The target is an oxidoreductase-family protein with an NAD-binding Rossmann fold, from Betaproteobacteria.

Target sequence: MHRLRLAVVGLGEAGRAHAERLRDHDDCVLAAVCDPVPGAIERVAGYGVPRFHRLAELLDALRPDGVILAMPAASQVEAAL

Starting minibinder: DALARLVARSGSLLAEPEDGRIRITAPAAEGRAVRELRRDAAGRLRLRRARPSPRSRRARLFDRVWRDVIAP

In silico complex, binder last:
């Protein structure tokens, strides 16, 4: 089965909704989550995937097919290039 | 500056990392705006209109993910 490996940055209400839909979708899997806010990623420990505070670290550790940006992340994206 | 404006739009974005660049899809009034972000030879970030996506299975998967997961 060929499924897209996706990460979510920003785990507020919108990001968690994306993660839930992503986990239920046949064409993709949740590969990792990321949020720079202290404490935010602890609330999603139950997802069972690697958790990061910085997008650059996530991309270096994994090579996802795509990343959903559910928060303002310009500096995170810039640092990852 | 252009990157910050794109990221600050309402709605979530999709970033597809590639070697040395990132393809960014954002919500727009007429559907989607697609941009390519990369560093130039001087190390500066450049944001450009993206090339047309190849018509491929991977591109179709991303279209479904956008529709079903990001902007349902």

Every structure and outcome here comes from prediction, and none from measurement.

Q: The binder's Leu13, on its first strand, rests against target Leu69 and shares a backbone hydrogen bond with it. What does Leu13→Met do?

A: It scores level with the starting design, which remains the working design. Methionine keeps both interactions, so a flexible nonpolar side chain seems an adequate substitute.

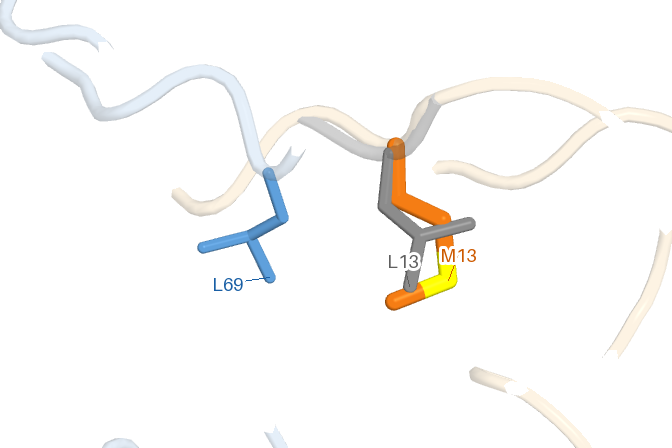
Leu13→Met beside target Leu69, with the old side chain gray, the new one orange and target residues blue. Each close-up shows one of several predicted models, with close polar atoms joined by dashes; the description keeps to bonds found in a majority of the models.

Q: Leu61, on the binder's second helix, lies against target Leu4 and Asp27. How does Leu61→Val fare?

A: The variant is expected to be a weaker binder. Valine touches the same residues, while binder Val65 loses target Leu6. A shorter, β-branched side chain may fill the space less well and suit the helix less.

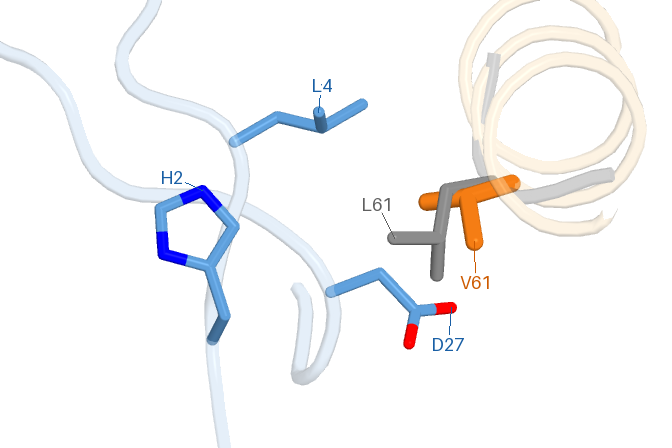
Leu61→Val with target His2, Leu4 and Asp27.

Q: Binder Val7 touches target Pro72, Ala73 and Ala74, Ile22 meets target Leu81, Arg38 grazes it, and Asp68 hydrogen-bonds to target His25. What about Val7→Trp + Ile22→Arg + Arg38→Trp + Asp68→Thr?

A: Together they underperform in silico. Trp7 shifts to target Ala70, Met71 and Pro72 and forms backbone-directed hydrogen bonds, while Trp38 finds no lasting partner. Arg22 still meets Leu81, and Thr68 keeps the His25 bond but not the packing. No single change can be blamed.

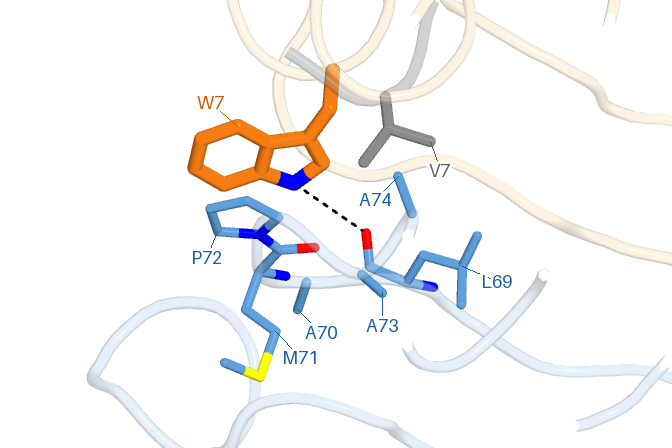
Val7→Trp with target Leu69 through Ala74.

Q: Arg39, on the binder's third strand, hydrogen-bonds to the backbone of target Glu78 and Leu81. What follows from Arg39→Met?

A: The calculation disfavors it. Methionine leans on Leu81, but its side chain cannot donate hydrogen bonds. Backbone carbonyls at the end of a target helix probably suit arginine better.

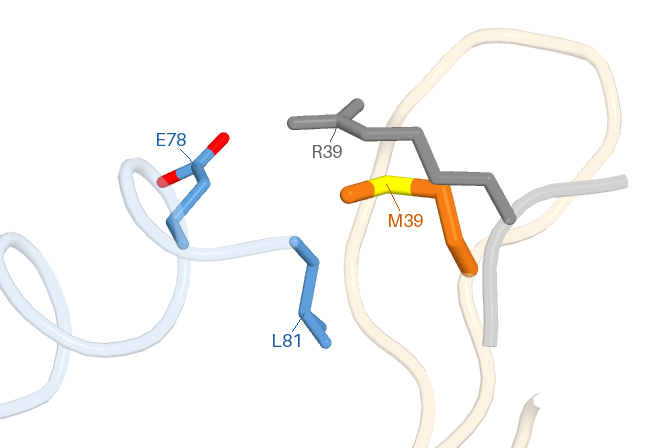
Arg39→Met with target Glu78 and Leu81.

Q: Binder Val69 nestles among target His18, Arg21, Leu22 and His25, its backbone bonding to His18 and Arg21. And Val69→Asn?

A: The prediction barely moves, and the working design stays. Asparagine packs only against Leu22, yet the backbone bonds survive, suggesting they matter more than the side chain.

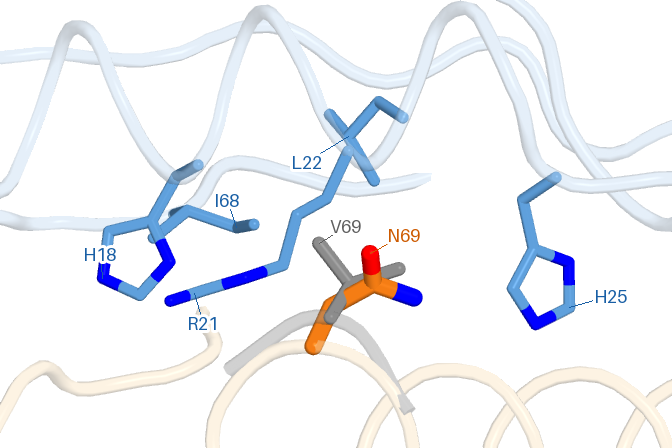
Val69→Asn with target His18, Arg21, Leu22 and His25.

Q: Binder Glu16 skims target Asp65 and Gly66, Leu37 touches target Leu81, Arg58 forms a salt bridge with Asp65, and Phe62 covers target Leu4, Asp65 and Gly66. What comes of Glu16→His + Leu37→Ile + Arg58→Tyr + Phe62→Val?

A: This variant scores far below the working design, and no reliable placement on the target emerges. Removing a charge pair and a broad aromatic ring could each hurt, but their effects cannot be separated.

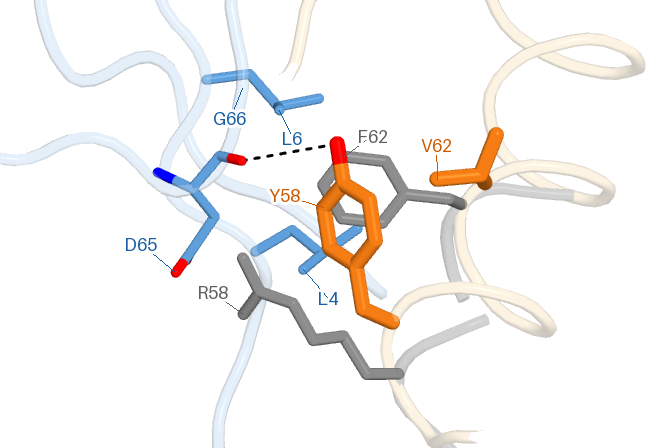
Arg58→Tyr and Phe62→Val with target Leu4, Leu6, Asp65 and Gly66.

Q: Back at binder Arg39, which bonds to the backbone of target Glu78 and Leu81, what does Arg39→Ile do?

A: It is computed to be strongly unfavorable. The pose shifts: Ile39 lands on target Leu55 and Ala56, and binder Leu3, Val7 and Ile22 lose contacts. Like methionine, isoleucine lacks the hydrogen bonds that apparently anchor this edge.

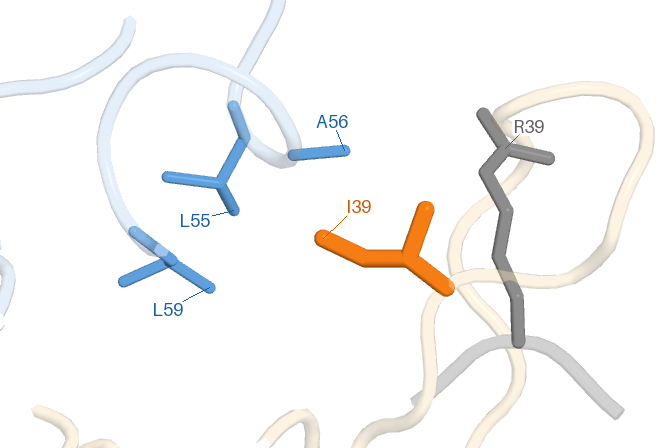
Arg39→Ile with target Leu55, Ala56 and Leu59, the old binder laid onto the new pose.

Q: Binder Ser12 hydrogen-bonds to target His18, Arg39 and Leu45 engage target Glu78 and Leu81, and Leu61 meets target Leu4 and Asp27. How does Ser12→Lys + Arg39→Gln + Leu45→Met + Leu61→Met compare?

A: A much weaker binder is expected, with no dependable pose. Losing Arg39 fits the earlier results, though the other changes may contribute.

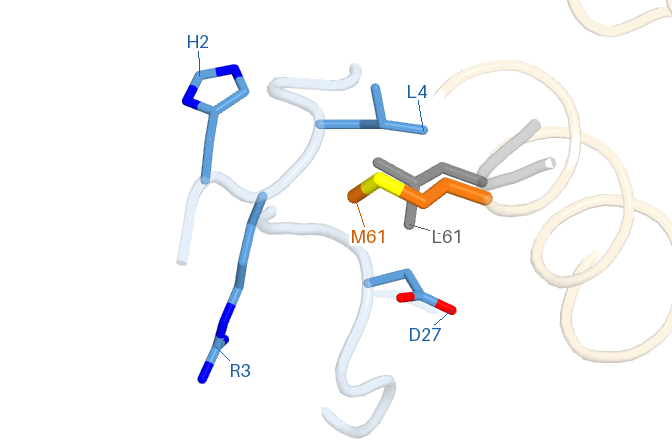
Leu61→Met with target His2, Arg3, Leu4 and Asp27.

Q: Binder Leu13 pairs with target Leu69 through both backbone and side chain. What happens with Leu13→Tyr?

A: The variant scores below the working design. Tyrosine keeps both interactions, but binder Val7 loses target Pro72 and Ala74. A rigid ring may crowd that neighbor where pliable methionine fits.

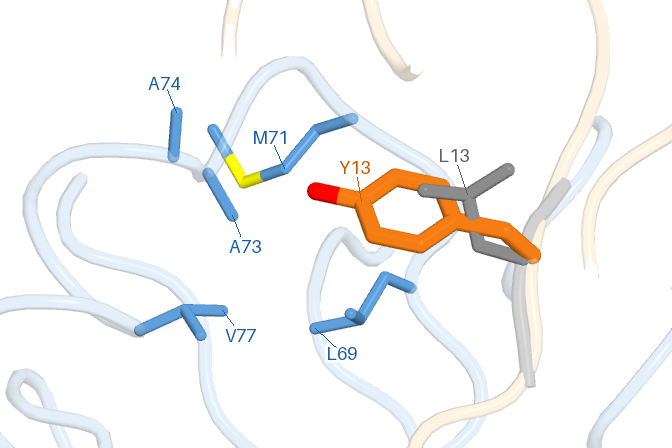
Leu13→Tyr with target Leu69, Met71, Ala73, Ala74 and Val77.

Q: Val7, on the binder's first helix, sits against target Pro72, Ala73 and Ala74. What about Val7→Phe?

A: It outperforms in silico and becomes the working design. The ring keeps both alanines and extends to target Leu69 and Val77, probably covering nonpolar surface beyond valine's reach.

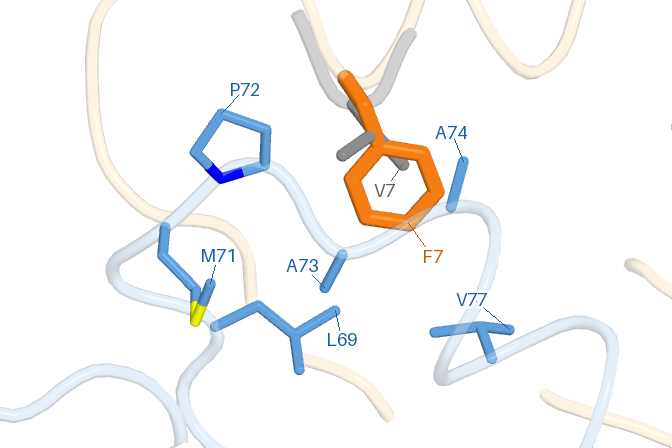
Val7→Phe with target Leu69, Pro72, Ala73, Ala74 and Val77.

Q: Binder Leu13 pairs with target Leu69, Leu14 brushes target Val67, Pro17 touches target Leu59, and Ile70 meets target Ile68. What does Leu13→Tyr + Leu14→Glu + Pro17→Leu + Ile70→Phe give?

A: The calculation heavily disfavors the set and yields no trustworthy pose. Tyr13 has already scored lower alone, and Glu14 would bring charge to a nonpolar strand, but the cause is unresolved.

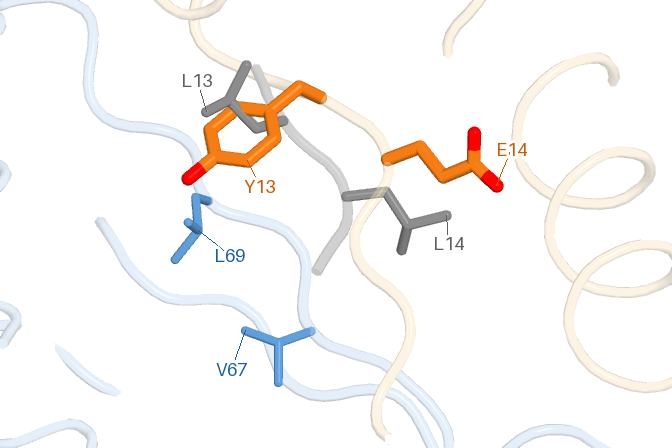
Leu13→Tyr and Leu14→Glu with target Val67 and Leu69.

Q: Ala42, in a binder loop, has no lasting contact with the target. How does Ala42→Asp fare?

A: It is computed to be about neutral and is not kept. Aspartate also stays clear of the target, which probably explains the tolerance.

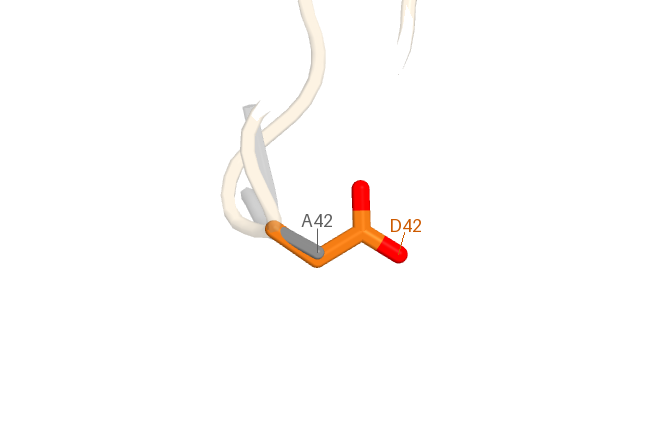
Ala42→Asp, with no target residue near enough to draw.

Q: Ile24, on the binder's second strand, likewise has no stable target partner. And Ile24→Leu?

A: This variant is expected to be a stronger binder and is carried forward. Leucine only grazes target Leu69, so the contacts do not really explain the gain.

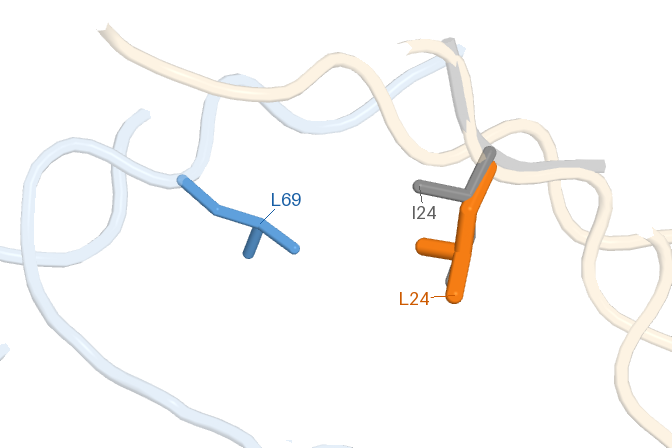
Ile24→Leu with target Leu69.

Q: Binder Asp1 and Arg35 make no regular target contact, Ala4 skims target Ala74, and Leu14 brushes target Gly66 and Val67. What follows from Asp1→Ser + Ala4→Glu + Leu14→Met + Arg35→Tyr?

A: The combination scores above the working design and replaces it. Met14 settles against target Leu6, Gly66 and Ile68, while the other positions remain as detached as before. Methionine's reach into this nonpolar patch is a plausible reason, but no variant isolates it.

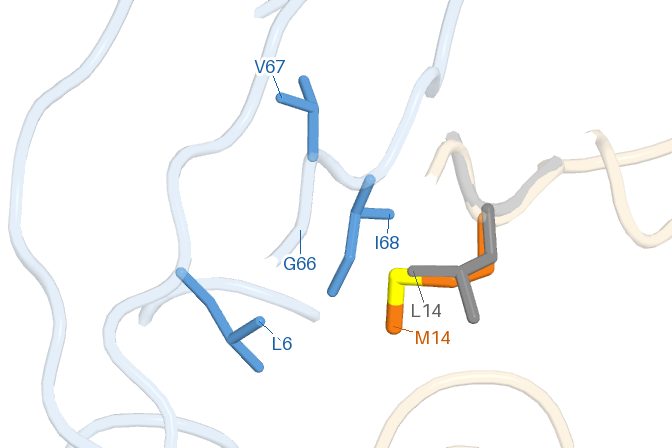
Leu14→Met with target Leu6, Gly66, Val67 and Ile68.

Q: Binder Leu61 still lies against target Leu4 and Asp27. What does Leu61→Phe do?

A: The two designs score alike, so leucine stays. The ring adds target Met1, while binder Met14 loses target Leu6. This position seems to tolerate extra bulk better than the smaller valine.

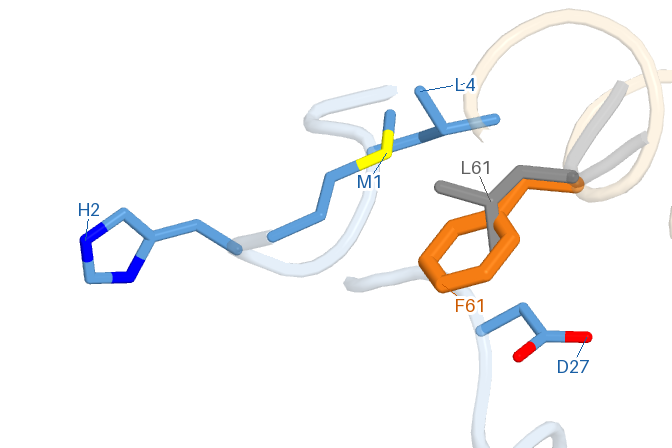
Leu61→Phe with target Met1, His2, Leu4 and Asp27.

Q: Binder Phe7 now covers target Leu69, Pro72, Ala73 and Ala74. How does Phe7→Met compare?

A: It performs about equally in silico, and phenylalanine remains. Methionine holds only the two alanines, so a sizable nonpolar side chain may matter more than a ring or any Leu69 contact.

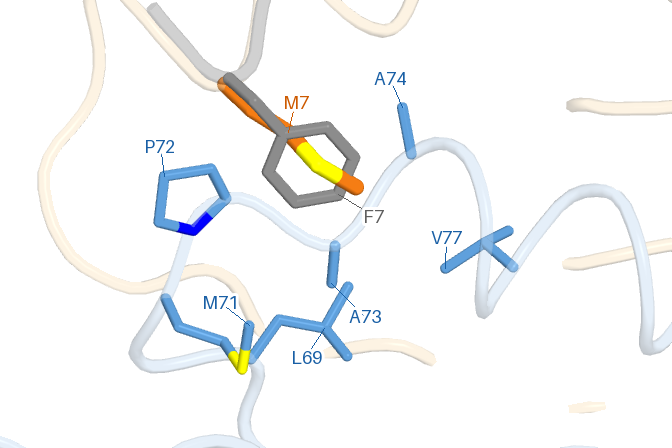
Phe7→Met with target Leu69, Pro72, Ala73 and Ala74.

Q: Val65, on the binder's second helix, presses against target Leu6 and Cys28. What about Val65→Ala?

A: The calculation is largely indifferent, and valine is retained. Alanine scarcely reaches target Leu4, Leu6 and Cys28, and binder Val69 loses target His25. Alanine's preference for helices may offset the thinner packing.

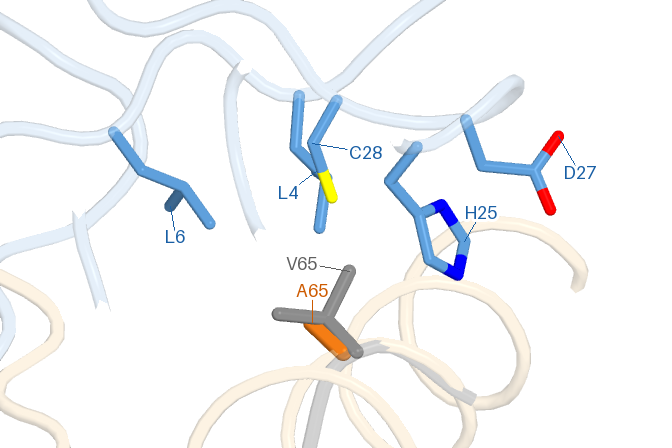
Val65→Ala with target Leu4, Leu6, His25, Asp27 and Cys28.

Q: Binder Glu4 grazes target Ala74, Glu16 skims target Asp65 and Gly66, Leu45 touches target Glu78 and Leu81, and Arg64 forms a salt bridge with target Asp27. What comes of Glu4→Val + Glu16→Ser + Leu45→Val + Arg64→Phe?

A: The variant underperforms badly in silico. Val4 rests on Ala74, and Ser16 and Val45 keep their partners, but Phe64 loses the target. Binder Phe7 slides from target Leu69, Ala73 and Ala74 to Ala70 and Met71. The broken salt bridge and displaced ring are both suspects.

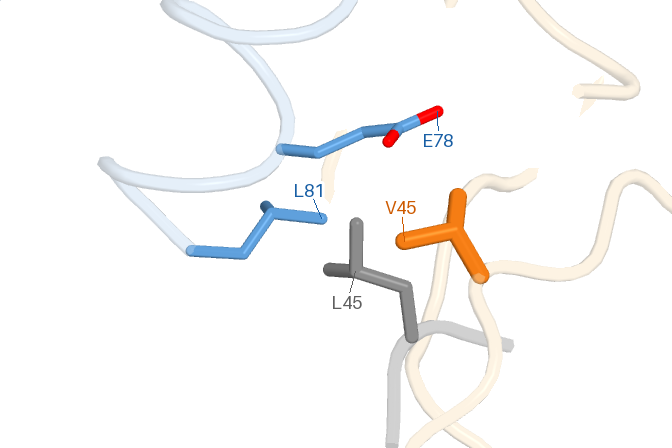
Leu45→Val with target Glu78 and Leu81.

Q: With binder Phe7 on target Leu69, Pro72, Ala73 and Ala74, what does Phe7→Lys do?

A: It is computed to be unfavorable. Lysine turns toward target Ser75 and forms a salt bridge with target Glu78, while binder Leu3 and Met14 lose contacts. The charge pair apparently cannot make up for leaving the nonpolar patch.

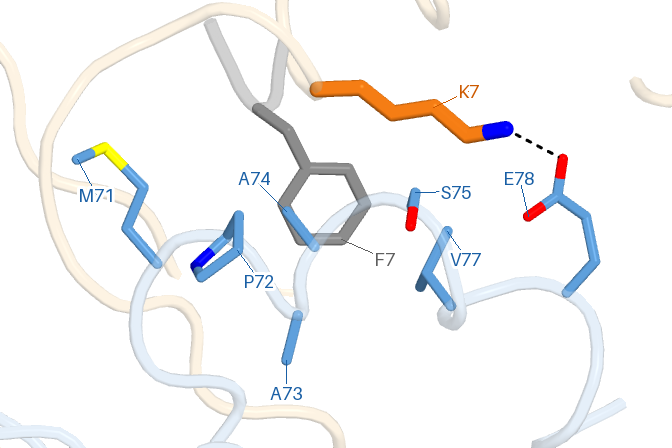
Phe7→Lys with target Pro72, Ala73, Ala74, Ser75 and Glu78.

The best design overall carries Asp1→Ser + Ala4→Glu + Val7→Phe + Leu14→Met + Ile24→Leu + Arg35→Tyr. It scores far above the start, and its interface is predicted with confidence.

Final sequence: SALERLFARSGSLMAEPEDGRIRLTAPAAEGRAVYELRRDAAGRLRLRRARPSPRSRRARLFDRVWRDVIAP

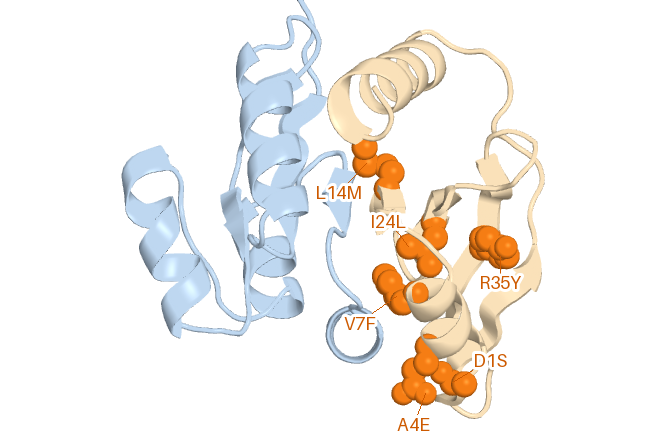
The final complex, target pale blue and binder pale orange, with side chains that differ from the start as orange spheres.

The predictions favor a binder that pairs with the target's strand, binder positions 13 and 15 bonding to the backbone of target Leu69 and Val67, with nonpolar packing on either side. Position 7 does best with phenylalanine or methionine over target Ala73 and Ala74. Position 13 takes leucine or methionine, and position 61 leucine or phenylalanine against target Leu4. Leu24 is favored for unclear reasons, and Met14 belongs to a favored combination.

At the edges, the predictions favor keeping binder Arg39 for the backbone of target Glu78 and Leu81. Binder Ser12, Arg58, Phe62 and Arg64, facing target His18, Asp65, Leu4 and Asp27 respectively, are prudent to keep, although they are changed only in groups. Binder positions 42, 65 and 69 tolerate the substitutions tried. What the calculation disfavors is lysine at 7, tyrosine at 13, valine at 61 and a nonpolar replacement for Arg39.